# Mutations in a nanobody against the exodeoxyribonuclease 7 small subunit

The target is the exodeoxyribonuclease 7 small subunit from a Dehalococcoidia bacterium.

Target sequence: MADQPSFEELVAQLEERARKLEAGNIPLEEAMTTYEEGAALVEQLRKLLGEAELRVQRLQGNLEEGAAFQEDAEPYDEPAPSDDAG

Starting nanobody, numbered sequentially along the chain: QVQLVESGGGLVQAGGSLRLSCAASGRTDSLMYMGWFRQAPGKERESVAAILLSSGSTHYADSVKGRFTISRDNSKNTVYLQMNSLKPEDTAVYYCAAALVTYSEDESDWKYWGQGTQVTVSS

This is the structural model for those sequences.
């Protein structure tokens, strides 16, 4: 079971806060908290995208190594090395 | 992937003070809020206080406002609950909790929980 919210869940949470702020019908203190929570969600999204970039770089490296070692093998659609988030 | 460990509970006379600590370990960089719930015998678990880890903004239950203060030390991944002017009604098991995406008084919105520490306030 995943210990972290997905990209889609984080975007939905961020959009909810954006809608609250755009509606403009909330007390200032609530607006400030909503904004602060939104900023935290943006930072989580940035971290998630950074982790995805590193995973892609590892996959590219594995594919290049696999191609070098598969000189004697028939080409297959081989599954990428294990997907590991976190 | 996140473990929470409470400490600081005990027996204290009414009017006294206690300080609870909650140390978080594991993938703590994903947490948005940490906070405290409590459960008295025969009652539902209720929200006490929470702190937004990124800004330090706080939430308090009305029953503890002015008496309890939540604070954080992000360098130690630890939050504290300073409980002053304790009353017998504050007797409960206090649980540290952490949430990923929002503050809520509903315990089902909190992902990680500690084991609880007993606070007993005698009259």
């Amino acid at each position: 079971m995943a210990d972290q919210p997905s990209f889609e869940e984080l975007v939905a949470q961020l959009e909810e806060r954006a809608r609250k702020l755009e509606a403009g019908n909330i007390p200032l203190e609530e607006a400030m908290t909503t904004y602060e929570e939104g900023a935290a969600l943006v930072e989580q999204l940035r971290k998630l995208l950074g982790e995805a970039e590193l995973r892609v770089q590892r996959l590219q490296g594995n594919l290049e190594e696999g191609a070098a070692f598969q000189e004697d093998a028939e080409p297959y659609d081989e599954p990428a090395p294990s997907d590991d988030a976190g | 992937q996140v473990q929470l460990v409470e400490s600081g509970g005990g027996l204290v006379q009414a009017g006294g003070s206690l300080r609870l600590s909650c140390a978080a370990s594991g993938r703590t960089d994903s947490l948005m809020y940490m906070g405290w719930f409590r459960q008295a015998p025969g009652k539902e678990r209720e929200s006490v206080a929470a702190i937004l880890l990124s800004s330090g903004s706080t939430h308090y239950a009305d029953s503890v406002k002015g008496r309890f203060t939540i604070s954080r030390d992000n360098s130690k991944n630890t939050v504290y609950l300073q409980m002053n002017s304790l009353k017998p009604e504050d007797t409960a098991v206090y649980y540290c909790a952490a949430a990923l995406v929002t503050y809520s008084e509903d315990e089902s919105d909190w992902k990680y929980w500690g084991q609880g520490t007993q606070v007993t306030v005698s009259s």

All structures and changes in binding described here are computed predictions, not measurements.

## Leu100 to Arg

The starting design is the first template, and its CDR3 residue Leu100 rests against target Pro5. Next to the template, the Arg100 mutant is predicted to bind far worse. It has no reliable placement on the target, perhaps because a long, charged side chain is a poor partner for the nonpolar proline ring.

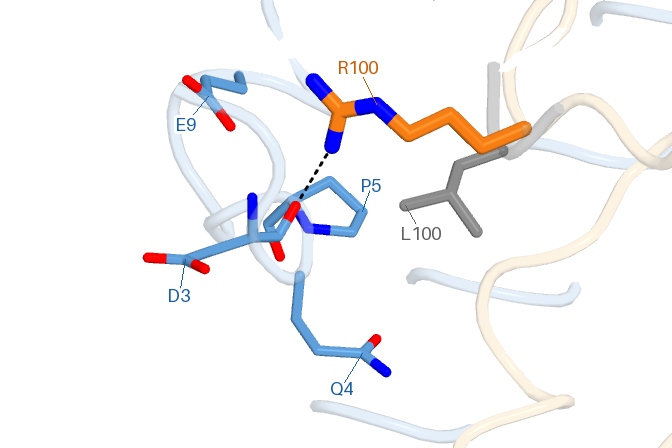
Leu100 to Arg, with the old side chain in gray, the new one in orange and target Asp3, Gln4, Pro5 and Glu9 in blue. Dashes in these pictures mark polar contacts in a single prediction; the text counts only contacts that most of the models share.

## Ser57 to Arg and Tyr103 to Ala

Ser57 in CDR2 hydrogen-bonds to target Glu36, while Tyr103 in CDR3 only grazes target Glu37. The double mutant's affinity is estimated to be higher than that of the template, and both mutations are carried forward.

Arg57 forms a salt bridge with Glu36 and lies against target Met32 and Thr33, whereas Ala103 makes no steady contact. Binder His59 also meets Thr33, and binder Tyr112 gains a hydrogen bond to target Asp3. Binder Arg27, Met32 and Leu100 lose contact with target Glu51, Ala40 and Pro5, respectively. Charge pairing on an acidic helix plausibly explains the gain, but removing the tyrosine may contribute.

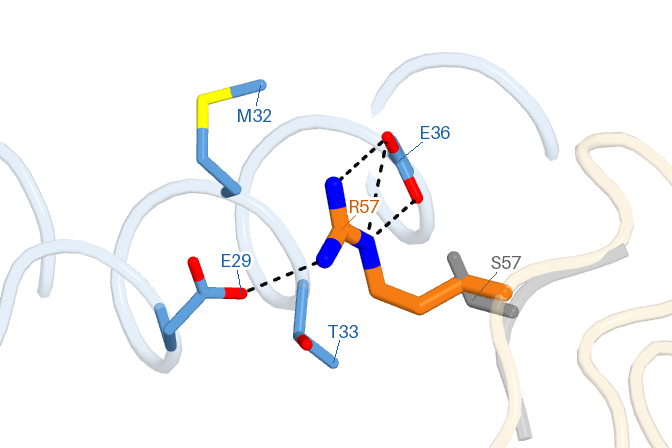
Ser57 to Arg, with target Glu29, Met32, Thr33 and Glu36.

## Leu52 to Ala

Leu52 in CDR2 lies across target Glu36 and Glu37. Consider its mutation to alanine, which is predicted to worsen binding sharply. No dependable bound arrangement emerges. Glutamate has a nonpolar stem beneath its charge, and a methyl group is probably too short to cover these stems as leucine does.

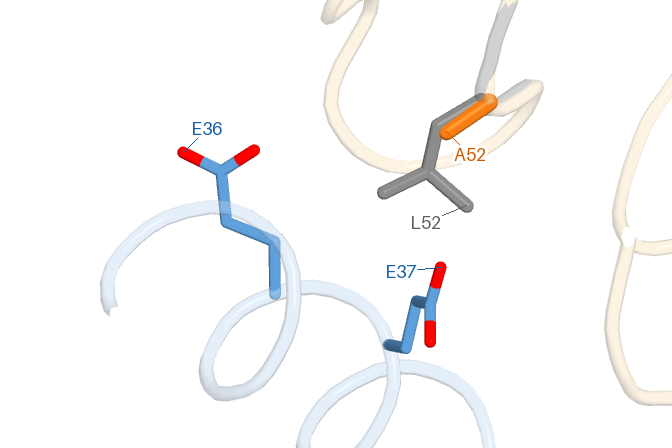
Leu52 to Ala, overlaid on the template's pose, with target Glu36 and Glu37.

## Leu52 to Thr

Threonine is evaluated in place of the same leucine, over target Glu36 and Glu37. This mutant is expected to bind much more weakly than the template. Its position on the target is likewise uncertain. Shorter, polar and branched near the backbone, threonine probably cannot reproduce leucine's nonpolar reach.

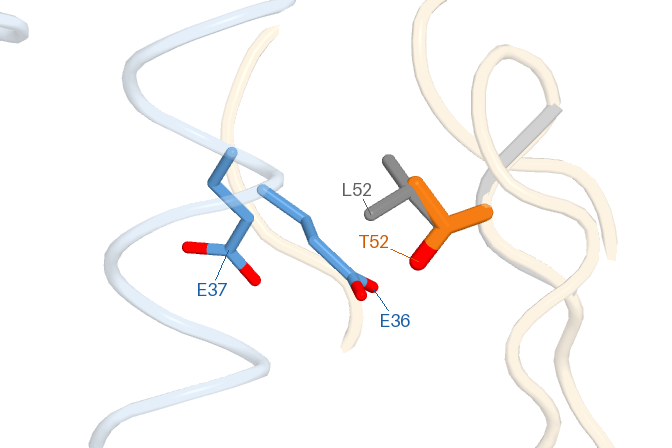
Leu52 to Thr, overlaid on the template's pose, with target Glu36 and Glu37.

## Tyr33 to Phe and Leu52 to Ile

Tyr33 in CDR1 leans on target Glu37 and hydrogen-bonds to it, while binder Leu52 covers both Glu36 and Glu37. For Phe33 with Ile52, the prediction is far worse binding. The complex cannot be modelled with confidence. Phenylalanine lacks the bonding hydroxyl and isoleucine branches earlier than leucine, so either could be responsible.

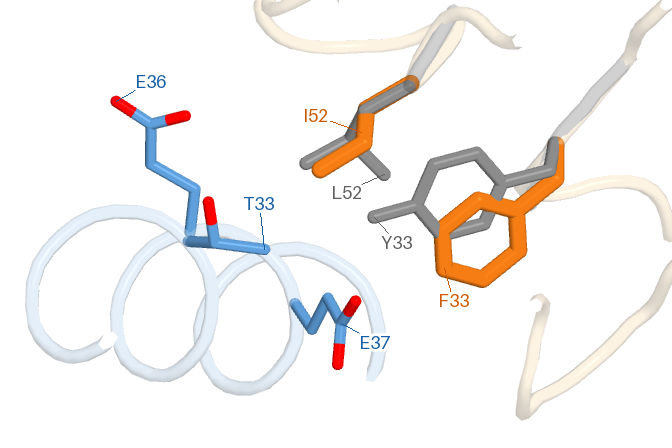
Tyr33 to Phe and Leu52 to Ile, overlaid on the template's pose, with target Thr33, Glu36 and Glu37.

## Val101 to Ala

Val101 in CDR3 sits against target Pro5 and Gln13, and its backbone hydrogen-bonds to target Arg17. Compared with the template, the Ala101 mutant is predicted to bind far worse.

Alanine keeps only the Gln13 contact. Binder Leu100 regains Pro5, but binder Asp29 and Tyr112 lose hydrogen bonds to target Gln44 and Asp3, respectively. Valine's bulk may both fill space and hold the loop in position.

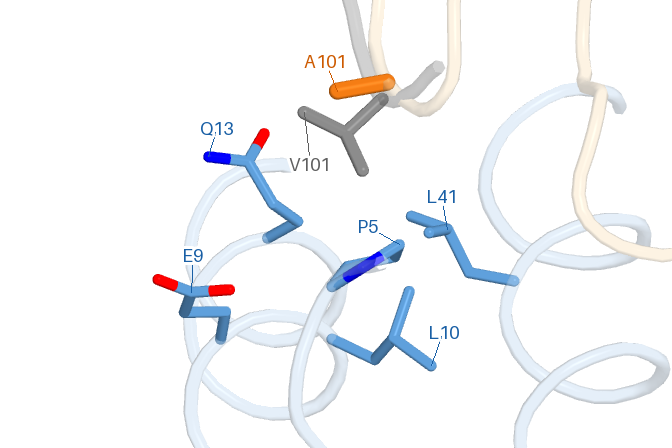
Val101 to Ala, with target Pro5, Glu9, Leu10, Gln13 and Leu41.

## Tyr33 to Arg and Arg57 to Ser

This mutant replaces Tyr33, which hydrogen-bonds to target Glu37, and reverts Arg57, which pairs with target Glu36. Its affinity is estimated to be far lower than the template's. No convincing complex results. An arginine near Glu37 apparently cannot make up for losing both the tyrosine and the existing salt bridge.

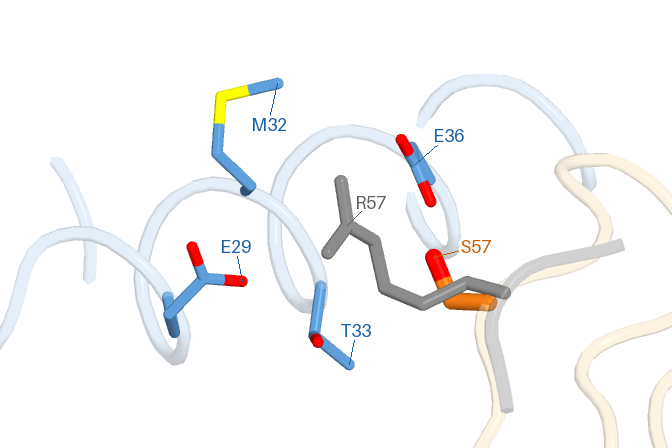
Arg57 to Ser, overlaid on the template's pose, with target Glu29, Met32, Thr33 and Glu36.

## Ser30 to Lys

Ser30 in CDR1 hydrogen-bonds to target Gln4. Consider lysine here, which is computed to weaken binding greatly. The mutant finds no well-defined position. Although the target is acidic, a long cationic side chain may not fit where serine makes a short polar contact.

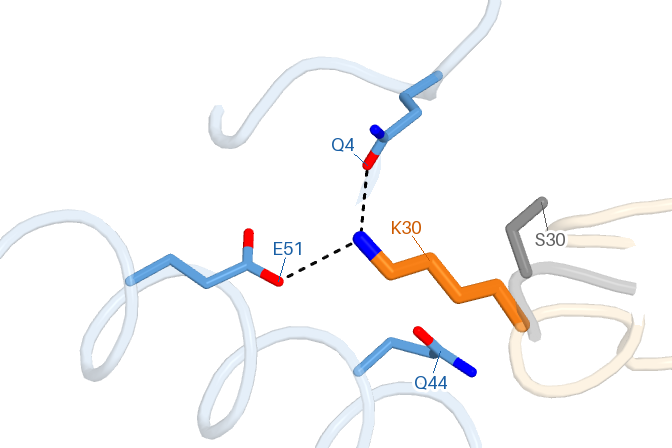
Ser30 to Lys, with target Gln4, Gln44 and Glu51.

## Met32 to Leu

Leucine is evaluated in place of binder Met32, a CDR1 residue touching target Glu37 and Leu41. This mutant is expected to bind about as strongly as the template, which is retained.

Leu32 only brushes target Arg17, Glu37 and Ala40, and binder Tyr112 loses a hydrogen bond to target Asp3. These sparser contacts do not explain the tolerance, though similar nonpolar bulk may suffice.

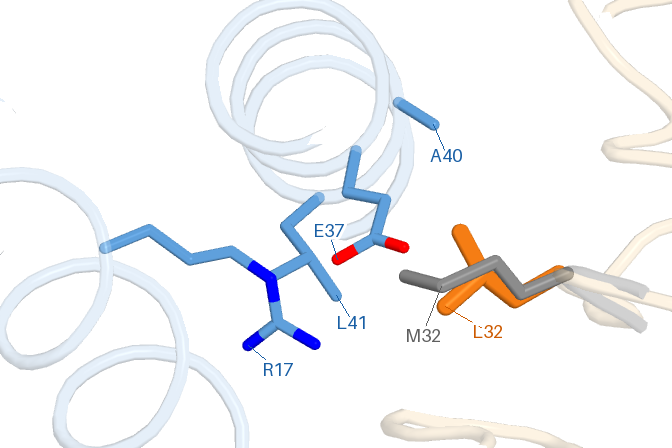
Met32 to Leu, with target Arg17, Glu37, Ala40 and Leu41.

## Asp29 to Ser and Arg57 to His

Asp29 in CDR1 hydrogen-bonds through its backbone to target Gln44, and binder Arg57 spans target Met32, Thr33 and Glu36. For Ser29 with His57, the computed verdict is far worse binding. The bound arrangement is unresolved. Histidine, shorter and mostly neutral, is unlikely to preserve the salt bridge, but serine could also disturb CDR1.

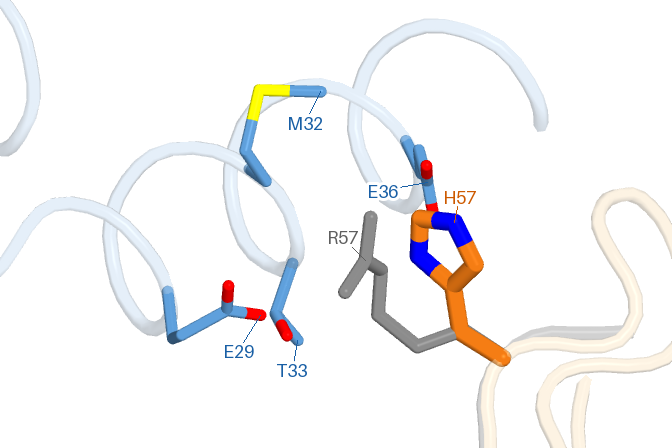
Arg57 to His, overlaid on the template's pose, with target Glu29, Met32, Thr33 and Glu36.

## Tyr33 to Phe and Ser54 to Arg

Tyr33 hydrogen-bonds to target Glu37, while Ser54 in CDR2 lightly touches target Glu36 and Ala40. Next to the template, this double mutant is predicted to bind far worse. It cannot be placed reliably. The missing hydroxyl, crowding by arginine, or both could account for the loss.

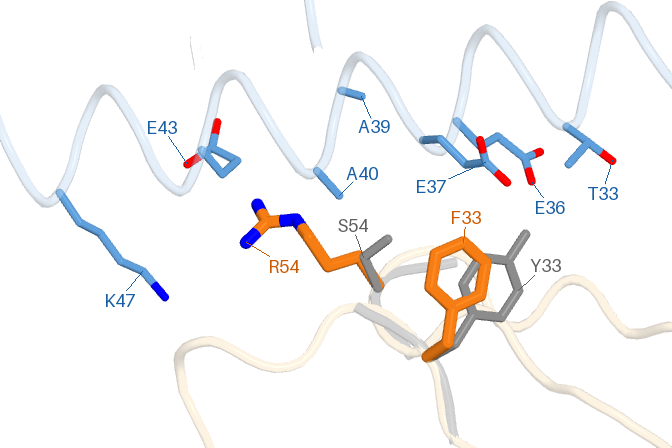
Tyr33 to Phe and Ser54 to Arg, overlaid on the template's pose, with target residues including Glu36, Glu37, Ala40 and Glu43.

## Thr102 to Trp

Thr102 in CDR3 makes only glancing contact with target Gln13 and Arg17. The Trp102 mutant's affinity is estimated to be far below that of the template. No trustworthy complex is obtained, possibly because the indole ring needs more room than this site offers.

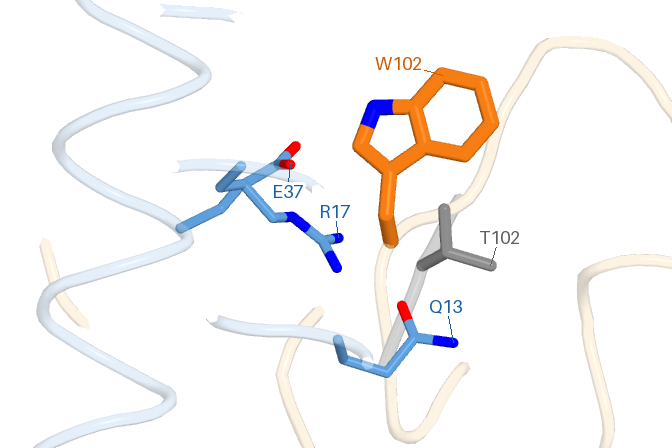
Thr102 to Trp, overlaid on the template's pose, with target Gln13, Arg17 and Glu37.

## Arg57 to Tyr

Arg57 lies along target Met32 and Thr33 and pairs with Glu36. Consider its mutation to tyrosine, which is modelled as greatly worsening binding. The mutant has no clear binding mode. As the only change, it suggests that bulk cannot replace arginine's charge and flexibility.

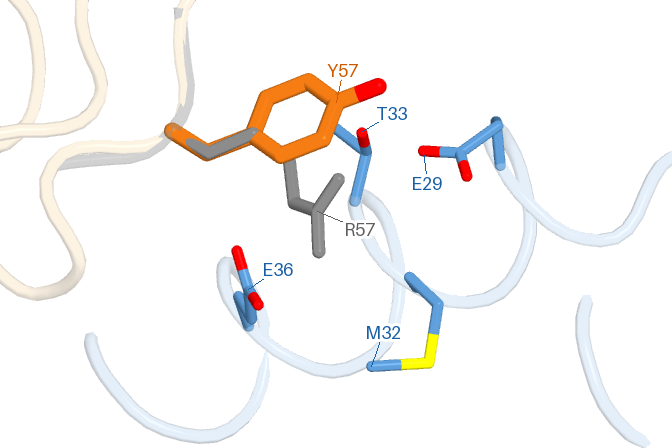
Arg57 to Tyr, overlaid on the template's pose, with target Glu29, Met32, Thr33 and Glu36.

## Met32 to Ser

Serine is evaluated in place of binder Met32, which rests on target Glu37 and Leu41. This mutant is expected to bind much more weakly than the template. Its placement is uncertain. Since leucine is tolerated, the likely cause is the loss of nonpolar bulk facing the target helix.

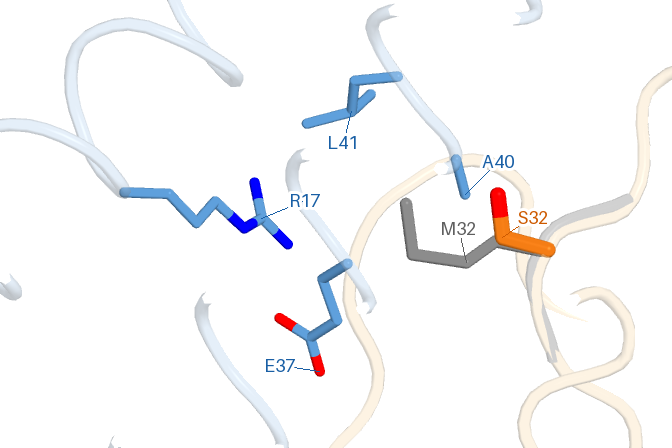
Met32 to Ser, overlaid on the template's pose, with target Arg17, Glu37, Ala40 and Leu41.

## Met32 to Ile and Leu100 to Tyr

Binder Met32 contacts target Glu37 and Leu41, while the template's Leu100 only skims target Asp3 and Pro5. For Ile32 with Tyr100, the prediction is worse binding.

Ile32 meets target Ala40, Leu41 and Gln44, and Tyr100 covers target Asp3, Gln4 and Pro5. Binder Arg27 regains its salt bridge to target Glu51, and binder Thr102 engages target Gln13 and Arg17. However, binder Ser30, Val101 and Tyr112 lose hydrogen bonds to Gln4, Arg17 and Asp3, respectively. These losses may outweigh the added contacts, although neither mutation can be blamed alone.

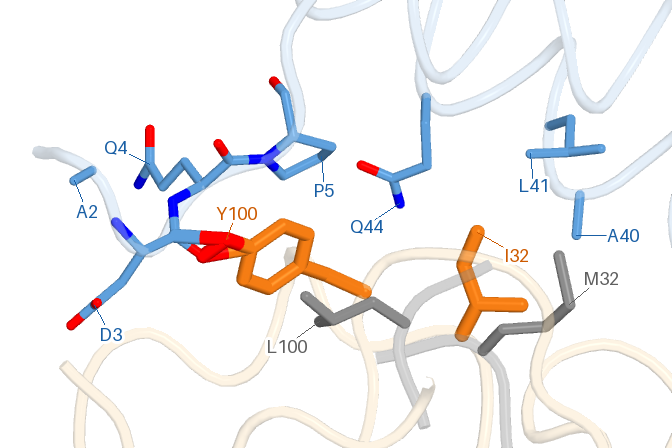
Met32 to Ile and Leu100 to Tyr, with target residues including Asp3, Gln4, Pro5, Ala40, Leu41 and Gln44.

## Tyr112 to Phe

Tyr112 in CDR3 hydrogen-bonds to both the backbone and the side chain of target Asp3. Next to the template, the Phe112 mutant is predicted to bind about equally well, and it is not carried forward. The ring rests against Asp3, suggesting that the hydroxyl's bonds to this probably exposed loop add little.

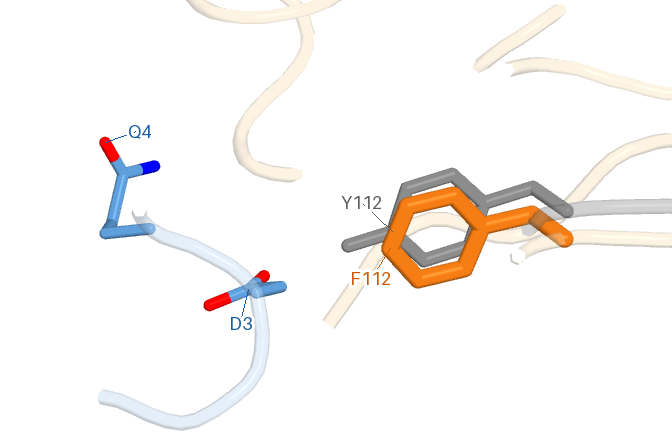
Tyr112 to Phe, with target Asp3 and Gln4.

## Thr102 to Pro

Thr102 is only marginally in contact with target Gln13 and Arg17. The Pro102 mutant's affinity is estimated to be higher than the template's, and it becomes the new template.

Proline nestles against target Arg17, Glu37 and Leu41. Binder Met32 shifts from Glu37 to target Ala40, and binder Leu100 regains target Pro5, while binder Asp29 and Val101 release target Gln44 and Gln13, respectively. The compact ring probably fills a space too tight for tryptophan and may also stiffen CDR3.

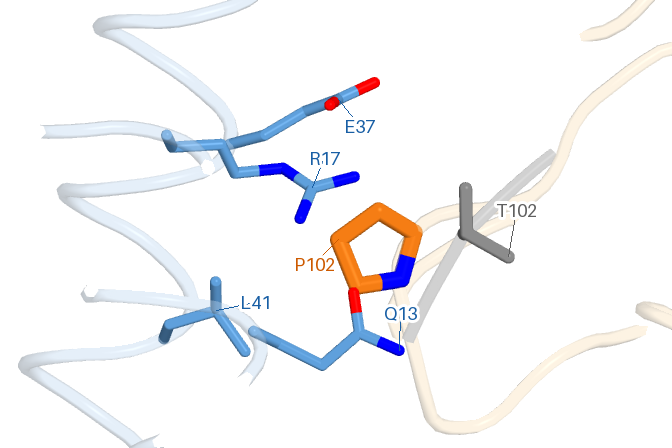
Thr102 to Pro, with target Gln13, Arg17, Glu37 and Leu41.

## Tyr33 to Phe and Leu52 to Phe

In the new template, Tyr33 still hydrogen-bonds to target Glu37, and Leu52 covers target Glu36 and Glu37. Consider phenylalanine at both positions, which is predicted to worsen binding greatly.

Phe33 scarcely reaches Glu37, and Phe52 lies against Glu36 and target Ala40. Binder Ser55 loses its hold on Glu36, and binder Ser30 its bond to target Gln4. New hydrogen bonds link the backbones of binder Ser30 and Leu100 to target Gln44, and binder Lys111 to the backbone of target Ala2. They apparently cannot offset the looser grip on the glutamates.

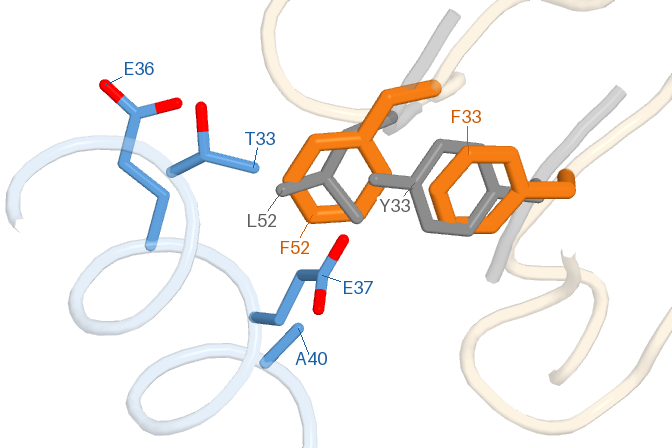
Leu52 to Phe and Tyr33 to Phe, with target Thr33, Glu36, Glu37 and Ala40.

## The final design and the target's preferences

The best design combines Ser57 to Arg, Thr102 to Pro and Tyr103 to Ala. It is predicted to bind far better than the starting nanobody, with a confidently modelled interface.

Final sequence: QVQLVESGGGLVQAGGSLRLSCAASGRTDSLMYMGWFRQAPGKERESVAAILLSSGRTHYADSVKGRFTISRDNSKNTVYLQMNSLKPEDTAVYYCAAALVPASEDESDWKYWGQGTQVTVSS

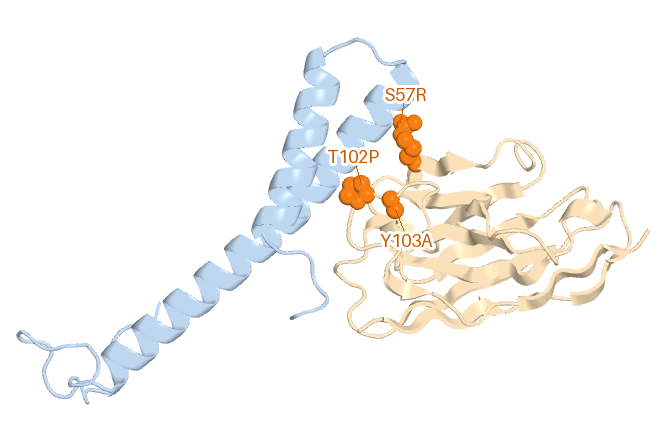
The whole final complex, with the target in pale blue, the binder in pale orange and side chains that differ from the start as orange spheres.

The predictions favor a binder that grips target Glu36 and Glu37 through both their charged tips and their nonpolar stems. On the binder, Arg57 supplies a salt bridge, Ser55 and Tyr33 supply hydrogen bonds, and Leu52 provides nonpolar cover. Every mutant lacking Tyr33 fares far worse, although none changes it alone.

Beside target Leu41, the predictions favor methionine or leucine at binder position 32 and a compact proline at 102. Along the target's N-terminal loop, they favor a small polar Ser30 and nonpolar Leu100 and Val101 in the binder, while position 112 accepts tyrosine or phenylalanine.

They disfavor shrinking binder positions 32, 52 or 101, replacing Arg57 with an aromatic residue, and putting tryptophan at 102. Positive charge appears useful where it pairs with a carboxylate, as at 57, but is best avoided at 30 and 100 despite the target's overall acidity.